# Substitutions in a minibinder against 2-polyprenyl-6-hydroxyphenyl methylase

The target was 2-polyprenyl-6-hydroxyphenyl methylase/3-demethylubiquinone-9 3-methyltransferase.

Target sequence: MPVDNDVYDNLSWWDDNQPFATLEAFTPPRFDYFHDVLTNRLRLDLTGLRVLDIGCGGGLLAERFAQTGAHITGVDPSGPSLESAAEHAREQGLDIQYQQGFAEELKFPDASFDLVYCCDTLEHVTDTNRAISEAVRVLKPGGYYLYDTINRTFRSRLGMIKMAQDWKPVRFAPKDLHDYKSFIKPAELHALFRAHGLDNKDLVGFASPRPPLELLRAMRSRARGEITYGELGRRFQLEAGKDTSVIYGGYAKKVAR

Starting minibinder: MKIEIFEEDGDRYIEIYSDNGIEIIIQVYKNGSTLAIAVSEDDVSLKFFDNLDDALEKMLEKV

Predicted starting complex, target first:
């Protein structure tokens, strides 16, 4: 069967029943961790801070940050994703600046941002070293870099490649969304941080606390069309914790130089 | 039949790719308890076993 271009409504990031909605349901636990770090551990007032979202997609995390009173700029290479992000922000009355661009070549002056975050993005960039270099360049000295990405382990290959995108009875993500060889071990990422003047301060994992059979049945239900992609994502009930084997994140401080 | 074995973070992983298109993933936890997943074109199953020997005995019936 030839590919039918009319079937692609997946630019509707905020629609509960499109393939990205499963992954988008992972946004709340990420925001909760980052917000706790910034406000409780670091004791920052986010009101009026300049914050850059690298790889912002449809703006899910950016909108949560905007509600804190921070001034958000989002960068993503996908024009269609940014159109979806901008439309939704307007509907919500949120003033967020969206700009097309690549993590490896940011179009902002040095030391422009108080905070930079890069979530669910580093595993997709062409040059991770350059992406880190650019994030550090635009971050103010003493500012914070927040991140999450996918570890390179057997378990991440099982969960993010085989189950999520390859195994027909249970897959729920677009084919070829992820490439296992592009996943990044924490030690590899932290070495890049040190090379570019970032001092990593925390390492957490994001994992489901639900029994594996419960999750498998939910994925099968999604594959059979019995539940929406968004409902599947909510059933994962992802939590921040100690298991860094699949998704991990943290924050780092740009050293003052 | 292709069999690959990995060790990671104290667990052992066994991948079995059969000639009939069935893929089997076995994870042996530190305490010896064992998770097995079998997947085919149309179906996936997941079961826990007390140990690797029981898992292998059951899962190899599928290949």
């Amino acid at each position: 069967m030839p590919v039918d271009n009319d079937v692609y409504d997946n630019l509707s990031w905020w629609d509960d029943n499109q393939p990205f909605a499963t992954l988008e349901a992972f946004t709340p636990p990420r925001f909760d961790y980052f917000h706790d770090v910034l406000t409780n551990r670091l004791r920052l007032d986010l009101t009026g801070l300049r914050v850059l979202d690298i790889g912002c997609g449809g703006g899910l995390l950016a909108e949560r940050f905007a509600q804190t009173g921070a001034h958000i700029t989002g960068v993503d290479p996908s024009g269609p994703s940014l159109e979806s992000a901008a439309e939704h922000a307007r509907e919500q009355g949120l003033d967020i600046q969206y700009q097309q661009g690549f993590a490896e070549e940011l179009k902002f002056p040095d030391a422009s941002f108080d905070l930079v975050y890069c979530c669910d993005t580093l595993e997709h960039v062409t040059d991770t070293n350059r992406a880190i270099s650019e994030a550090v360049r635009v971050l103010k000295p003493g500012g914070y870099y927040l991140y999450d990405t996918i570890n390179r382990t057997f378990r991440s290959r099982l969960g993010m490649i085989k189950m999520a995108q390859d195994w027909k009875p249970v897959r729920f993500a677009p084919k070829d969304l992820h490439d296992y060889k592009s996943f990044i071990k924490p030690a590899e990422l932290h070495a890049l941080f040190r090379a570019h003047g970032l001092d990593n301060k925390d390492l957490v994992g994001f994992a489901s606390p639900r029994p594996p059979l419960e999750l498998l049945r939910a994925m099968r239900s999604r594959a059979r069309g019995e539940i929406t992609y968004g409902e599947l994502g909510r059933r994962f009930q992802l939590e921040a914790g100690k298991d860094t084997s699949v998704i991990y994140g943290g924050y780092a401080k740009k050293v003052a130089r | 039949m292709k069999i690959e074995i990995f060790e990671e973070d104290g667990d052992r992983y066994i991948e079995i790719y059969s000639d009939n298109g069935i893929e089997i993933i076995i994870q042996v936890y530190k305490n010896g308890s064992t998770l097995a997943i079998a997947v085919s074109e149309d179906d996936v199953s997941l079961k826990f076993f007390d140990n690797l020997d029981d898992a292998l005995e059951k899962m190899l019936e599928k290949v």

All structures were predicted, and every binding outcome was computed from them rather than measured.

(1) The E8→Q/D43→Q candidate was predicted to bind far less strongly than the starting design, which remained the incumbent. Binder E8, on strand 1, had rested against target T153 and hydrogen-bonded to the backbone of F154, while binder D43, on strand 5, had formed a salt bridge with target R220. The candidate could not be placed reliably on the target. Glutamine lacks the negative charge, so both anchors may have weakened.

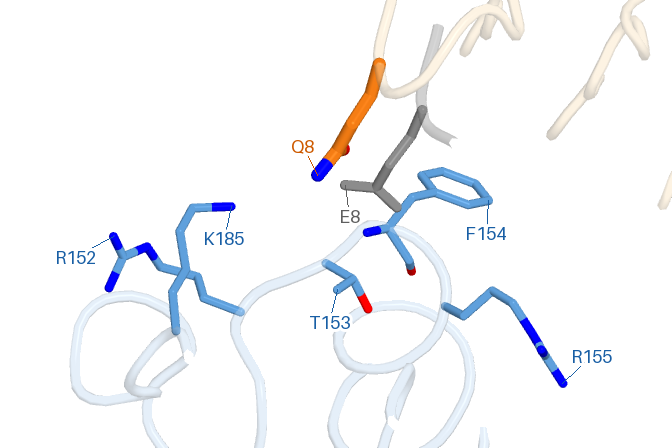
E8→Q near target R152, T153, F154, R155 and K185, with the old side chain in gray, the new one in orange and target residues in blue. In every panel, a dashed line is a polar contact in that particular model; the text goes by what most predictions agree on, which may be fewer bonds.

(2) Predicted binding after Y13→I/E15→Q was reduced. On strand 2, binder I13 kept the tyrosine's contact with target F154 but not with R155. Binder E15 had lain against target F154 and paired with both R157 and K162, whereas Q15 only grazed F154 and K162. Nonpolar contacts shifted elsewhere, and binder E41 lost its salt bridge to target K168. The missing charge pairs plausibly contributed to the decline.

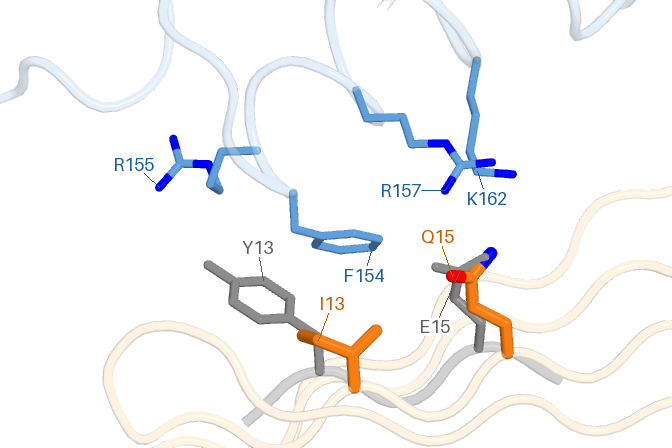
Y13→I/E15→Q beside target F154, R155, R157 and K162.

(3) Y17→R/E23→D/V39→F made the design a far worse binder in the prediction, with no dependable bound structure. Binder Y17 had hydrogen-bonded to target K162, and binder E23 had paired with the same lysine while hydrogen-bonding to target W167. Binder V39, on strand 4, had sat against target W167 and P169. An arginine facing a lysine, a shortened acid and a bulky ring could each have disturbed this cluster.

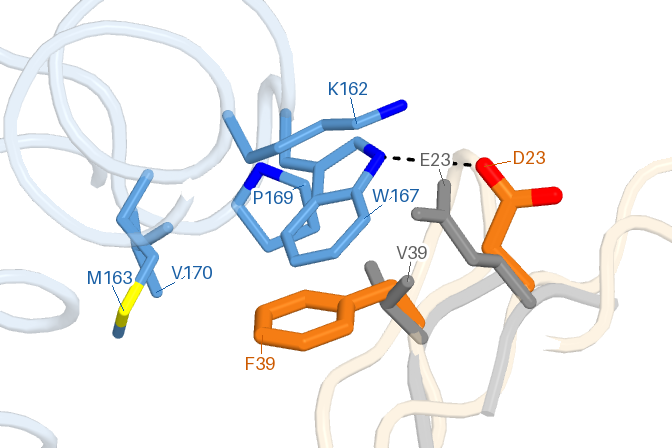
E23→D/V39→F with target K162, M163, W167, P169 and V170.

(4) Against Y13→D/E15→W/D43→V, the incumbent was predicted to be much the better binder. The substitutions removed the tyrosine lying against target F154 and R155, along with the acids that paired with target R157, K162 and R220. No trustworthy arrangement of the complex emerged. Tryptophan and valine offer nonpolar surface but no countercharge, which probably suited these basic residues poorly.

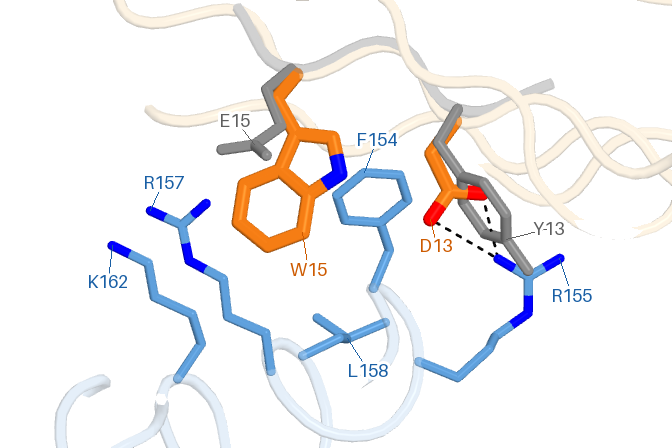
Y13→D/E15→W among target F154, R155, R157, L158 and K162.

(5) The E41→Q/F48→I candidate was expected to bind less strongly. Binder E41, in a loop, had lain along target K168 and formed a salt bridge with it; Q41 merely brushed K168 and P169. On strand 5, binder F48 had made marginal contact with target P212, and I48 had no consistent partner. The salt bridge was the more conspicuous loss, although the two effects were not separated.

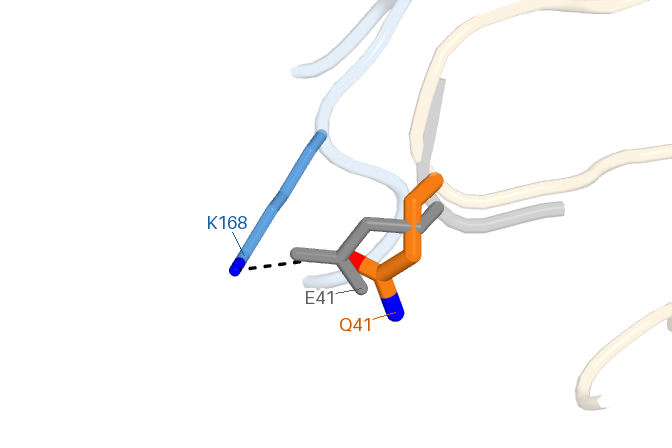
E41→Q next to target K168.

(6) Modelled binding after E15→D/L46→V was greatly reduced. Each substitution shortened a side chain by one carbon. Binder D15 still paired with target K162 but no longer reached R157 or F154, and binder V46 kept target L213 and L216 but lost P212. Binder I25 also parted from target L158. Preserving charge and hydrophobic character was apparently insufficient without the original reach.

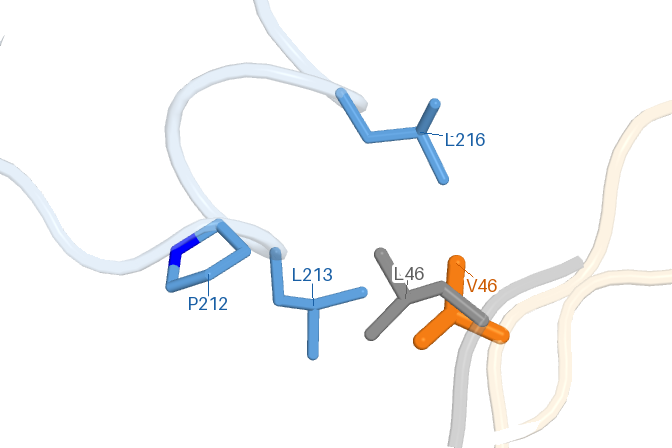
L46→V with target P212, L213 and L216.

(7) E15→N/F48→L made the design bind worse in the computation. Binder N15, short and neutral, formed neither salt bridge and only skimmed target F154, while binder L48 made no lasting contact. Binder Y17 also lost its hydrogen bond to target K162, and binder I25 lost target L158 and K162, suggesting that the surrounding network had loosened.

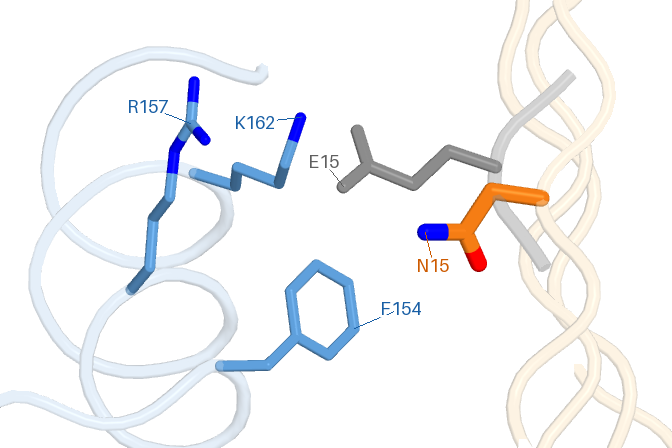
E15→N near target F154, R157 and K162.

(8) Compared with E8→D/E15→D/E41→P, the incumbent remained by far the better predicted binder. The three glutamates had engaged the backbone of target F154, the R157 and K162 pair, and K168, respectively. The candidate's position was too uncertain to assign new contacts. The aspartates may have fallen short of their partners, and proline both removed a charge and would have constrained the loop.

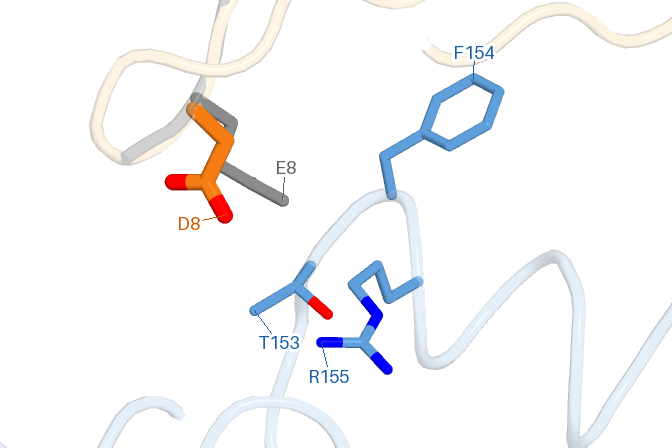
E8→D, with the candidate laid onto the earlier design's pose, near target T153, F154 and R155.

(9) The Y13→D/E15→I/F48→M candidate was predicted to bind much less strongly, and no convincing complex was obtained. It gave up the aromatic ring facing target F154 and R155, the carboxylate bridging R157 and K162, and the phenylalanine near P212. Isoleucine at binder position 15 could not balance those positive charges, one possible cause among several.

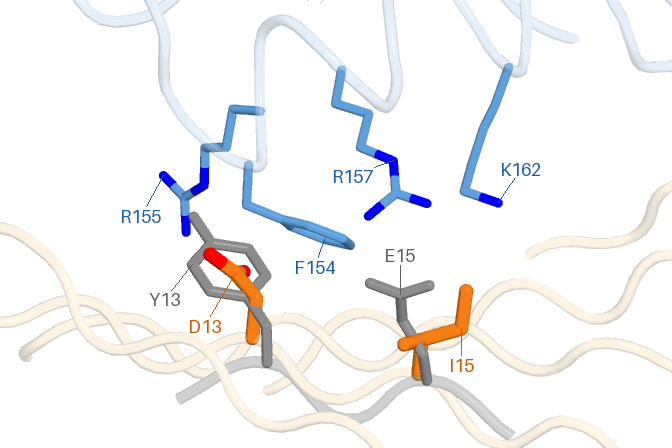
Y13→D/E15→I beside target F154, R155, R157 and K162.

(10) Predicted binding after I25→V/V44→I was improved, and this candidate became the incumbent. On strand 5, binder I44 retained target P169, V170 and L216, added W167, and packed against R220 in place of the earlier backbone hydrogen bond. On strand 3, binder V25 kept target F154, K162 and W167 but released L158, which binder I37 picked up. Binder L46 lost target L213. A better fit around target W167 may explain the gain, but neither substitution was tested alone.

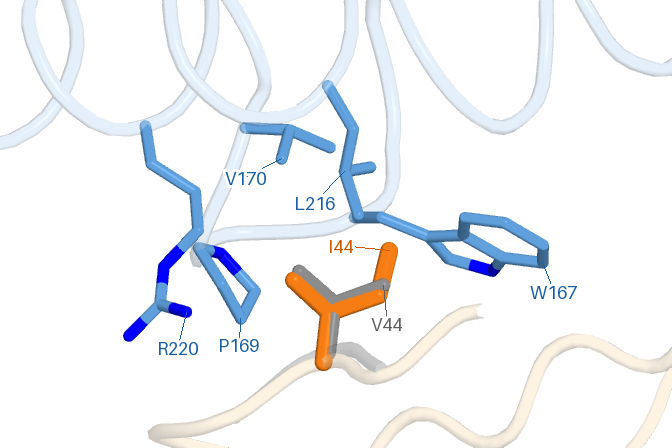
V44→I among target W167, P169, V170, L216 and R220.

(11) E8→P/L46→M made the new incumbent a worse predicted binder. Binder P8 still touched target F154 but lost T153 and the hydrogen bond to the F154 backbone, a bond now made by binder D9. Binder M46 added target L213 and L216 to the leucine's contact with P212. These mixed changes did not clearly explain the decline; proline, which lacks a backbone amide hydrogen, may have strained strand 1.

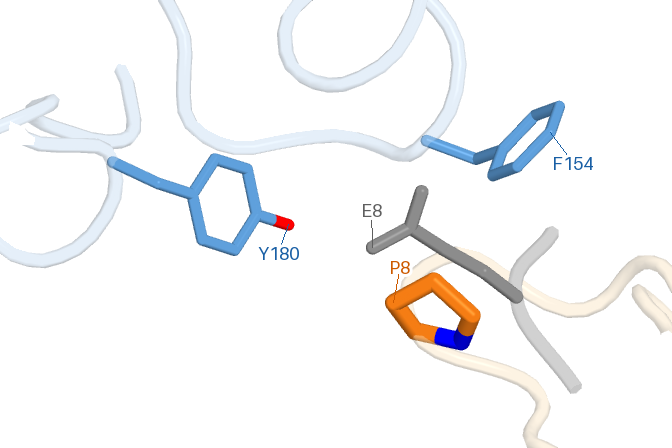
E8→P, with the old binder laid onto the new pose, near target F154 and Y180.

(12) Set against V39→L/D42→F, the incumbent was computed to be the far better binder. Binder V39 had nestled against target W167 and P169, while binder D42, in the loop, had scarcely reached P169. The candidate had no well-defined binding mode. Leucine may have crowded the tryptophan, as phenylalanine may have in candidate 3, though the new ring in the loop could also have interfered.

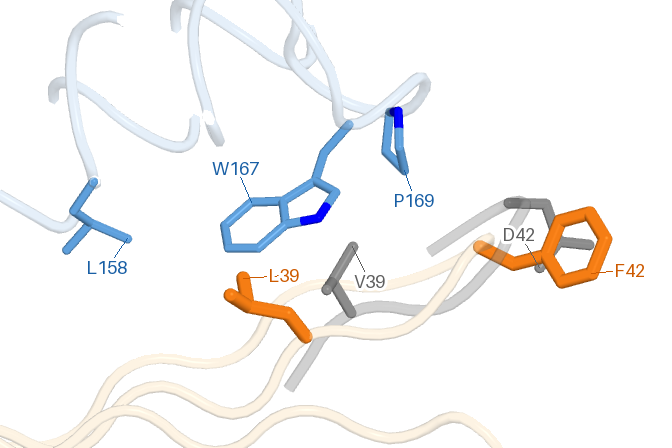
V39→L/D42→F with target L158, W167 and P169.

(13) The Y13→L/E15→D candidate was expected to bind far less strongly. Yet binder L13 still met target F154, binder D15 kept salt bridges to both R157 and K162, and binder E4 gained one to R157. The only contact lost was between binder F6 and target F154. The contacts therefore did not account for the size of the drop, although poorer aromatic cover of F154 may have contributed.

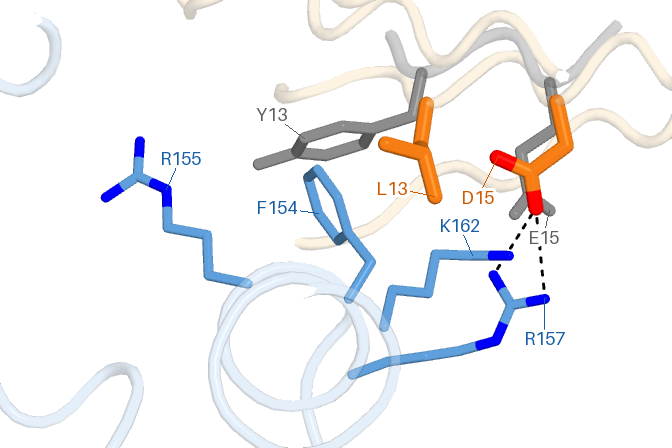
Y13→L/E15→D near target F154, R155, R157 and K162.

(14) Computed binding after V39→A/I44→V was improved, and both substitutions were carried forward. Binder A39 kept target W167 while releasing P169. The restored binder V44 regained its backbone hydrogen bond to target R220 and still touched W167, P169, V170 and L216. Binder V25 now reached target L158, while binder E41 ceased packing against target K168. The new incumbent differed from the start only by I25→V/V39→A, suggesting that smaller side chains let the sheet settle around target W167.

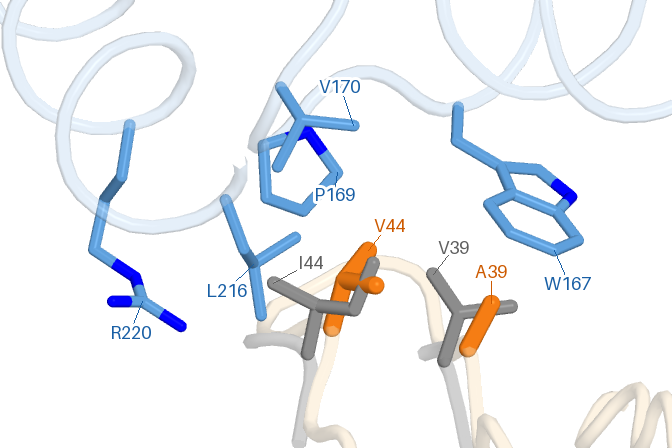
V39→A/I44→V among target W167, P169, V170, L216 and R220.

(15) Q27→M/D42→I/F48→Y made the design bind better in the prediction, and it became the incumbent. On strand 3, binder M27 lay against target R155, which glutamine had only grazed. Binder Y48 exchanged the phenylalanine's contact with target P212 for packing against L213 and a hydrogen bond to its backbone, presumably through the added hydroxyl. Binder L35 took up P212, and binder V25 lost target K162. Binder I42 remained marginal at target P169, so positions 27 and 48 seemed the likelier contributors, though neither was isolated.

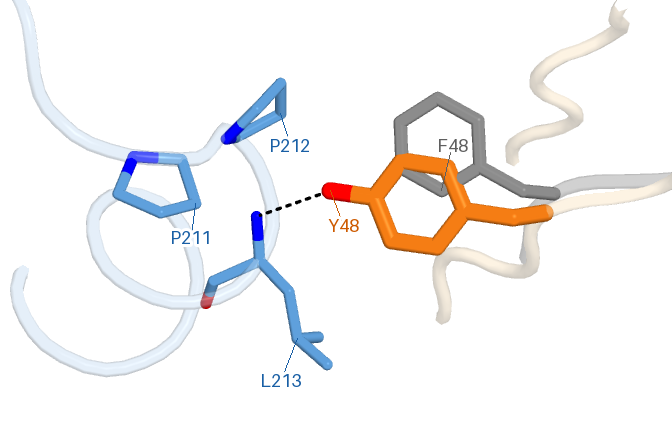
F48→Y beside target P211, P212 and L213.

(16) Relative to A39→T/S45→P, the incumbent was predicted to remain much the stronger binder. Binder A39 had fitted against target W167, and binder S45 had lightly touched target L216. The candidate could not be positioned with any certainty. Threonine brought a branched, polar group toward the tryptophan, and proline may have distorted strand 5 between the contacting binder residues V44 and L46.

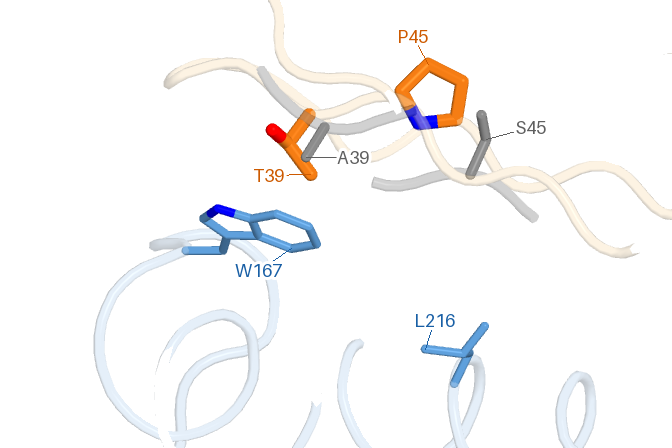
A39→T/S45→P with target W167 and L216.

The best design was candidate 15, which carried I25→V/Q27→M/V39→A/D42→I/F48→Y. It was predicted to bind far better than the starting design, through a confidently modelled interface.

Final sequence: MKIEIFEEDGDRYIEIYSDNGIEIVIMVYKNGSTLAIAASEIDVSLKYFDNLDDALEKMLEKV

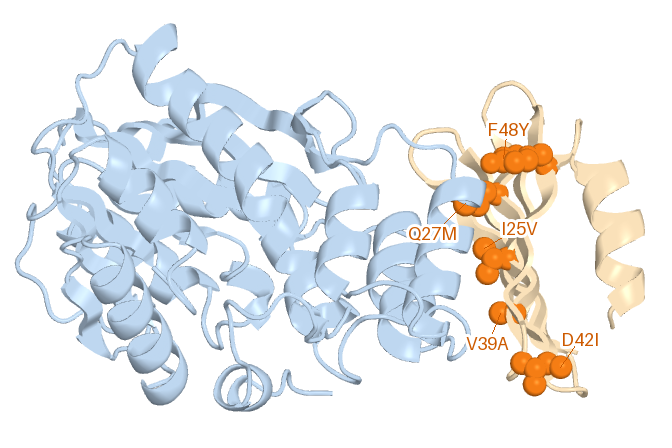
The whole final complex, with the target in pale blue, the binder in pale orange and side chains that differ from the start as orange spheres.

The predictions favored a sheet with a compact nonpolar centre: binder V25, I37, A39 and V44 all met target W167, and between them covered F154, L158, P169, V170 and L216. On one side, the aromatic binder residues F6 and Y13 covered target F154, and binder M27 lay against target R155. On the other, binder L35, L46 and Y48 engaged target P212 and L213, with the tyrosine adding a hydrogen bond to the backbone.

They also favored acids opposite the target's basic residues: binder D11 at R155, E15 at R157 and K162, E23 at K162, and D43 at R220. Binder E8, Y17 and E23 supplied hydrogen bonds to target F154, K162 and W167, respectively. Every candidate that replaced binder E8, Y13 or E15 fared worse, even when aspartate preserved a glutamate's charge. Because substitutions always came in groups, individual effects remained inferences, but the predictions argued against neutralizing or shortening the interface acids, placing bulky or polar side chains at binder position 39, and introducing proline at binder positions 8, 41 or 45.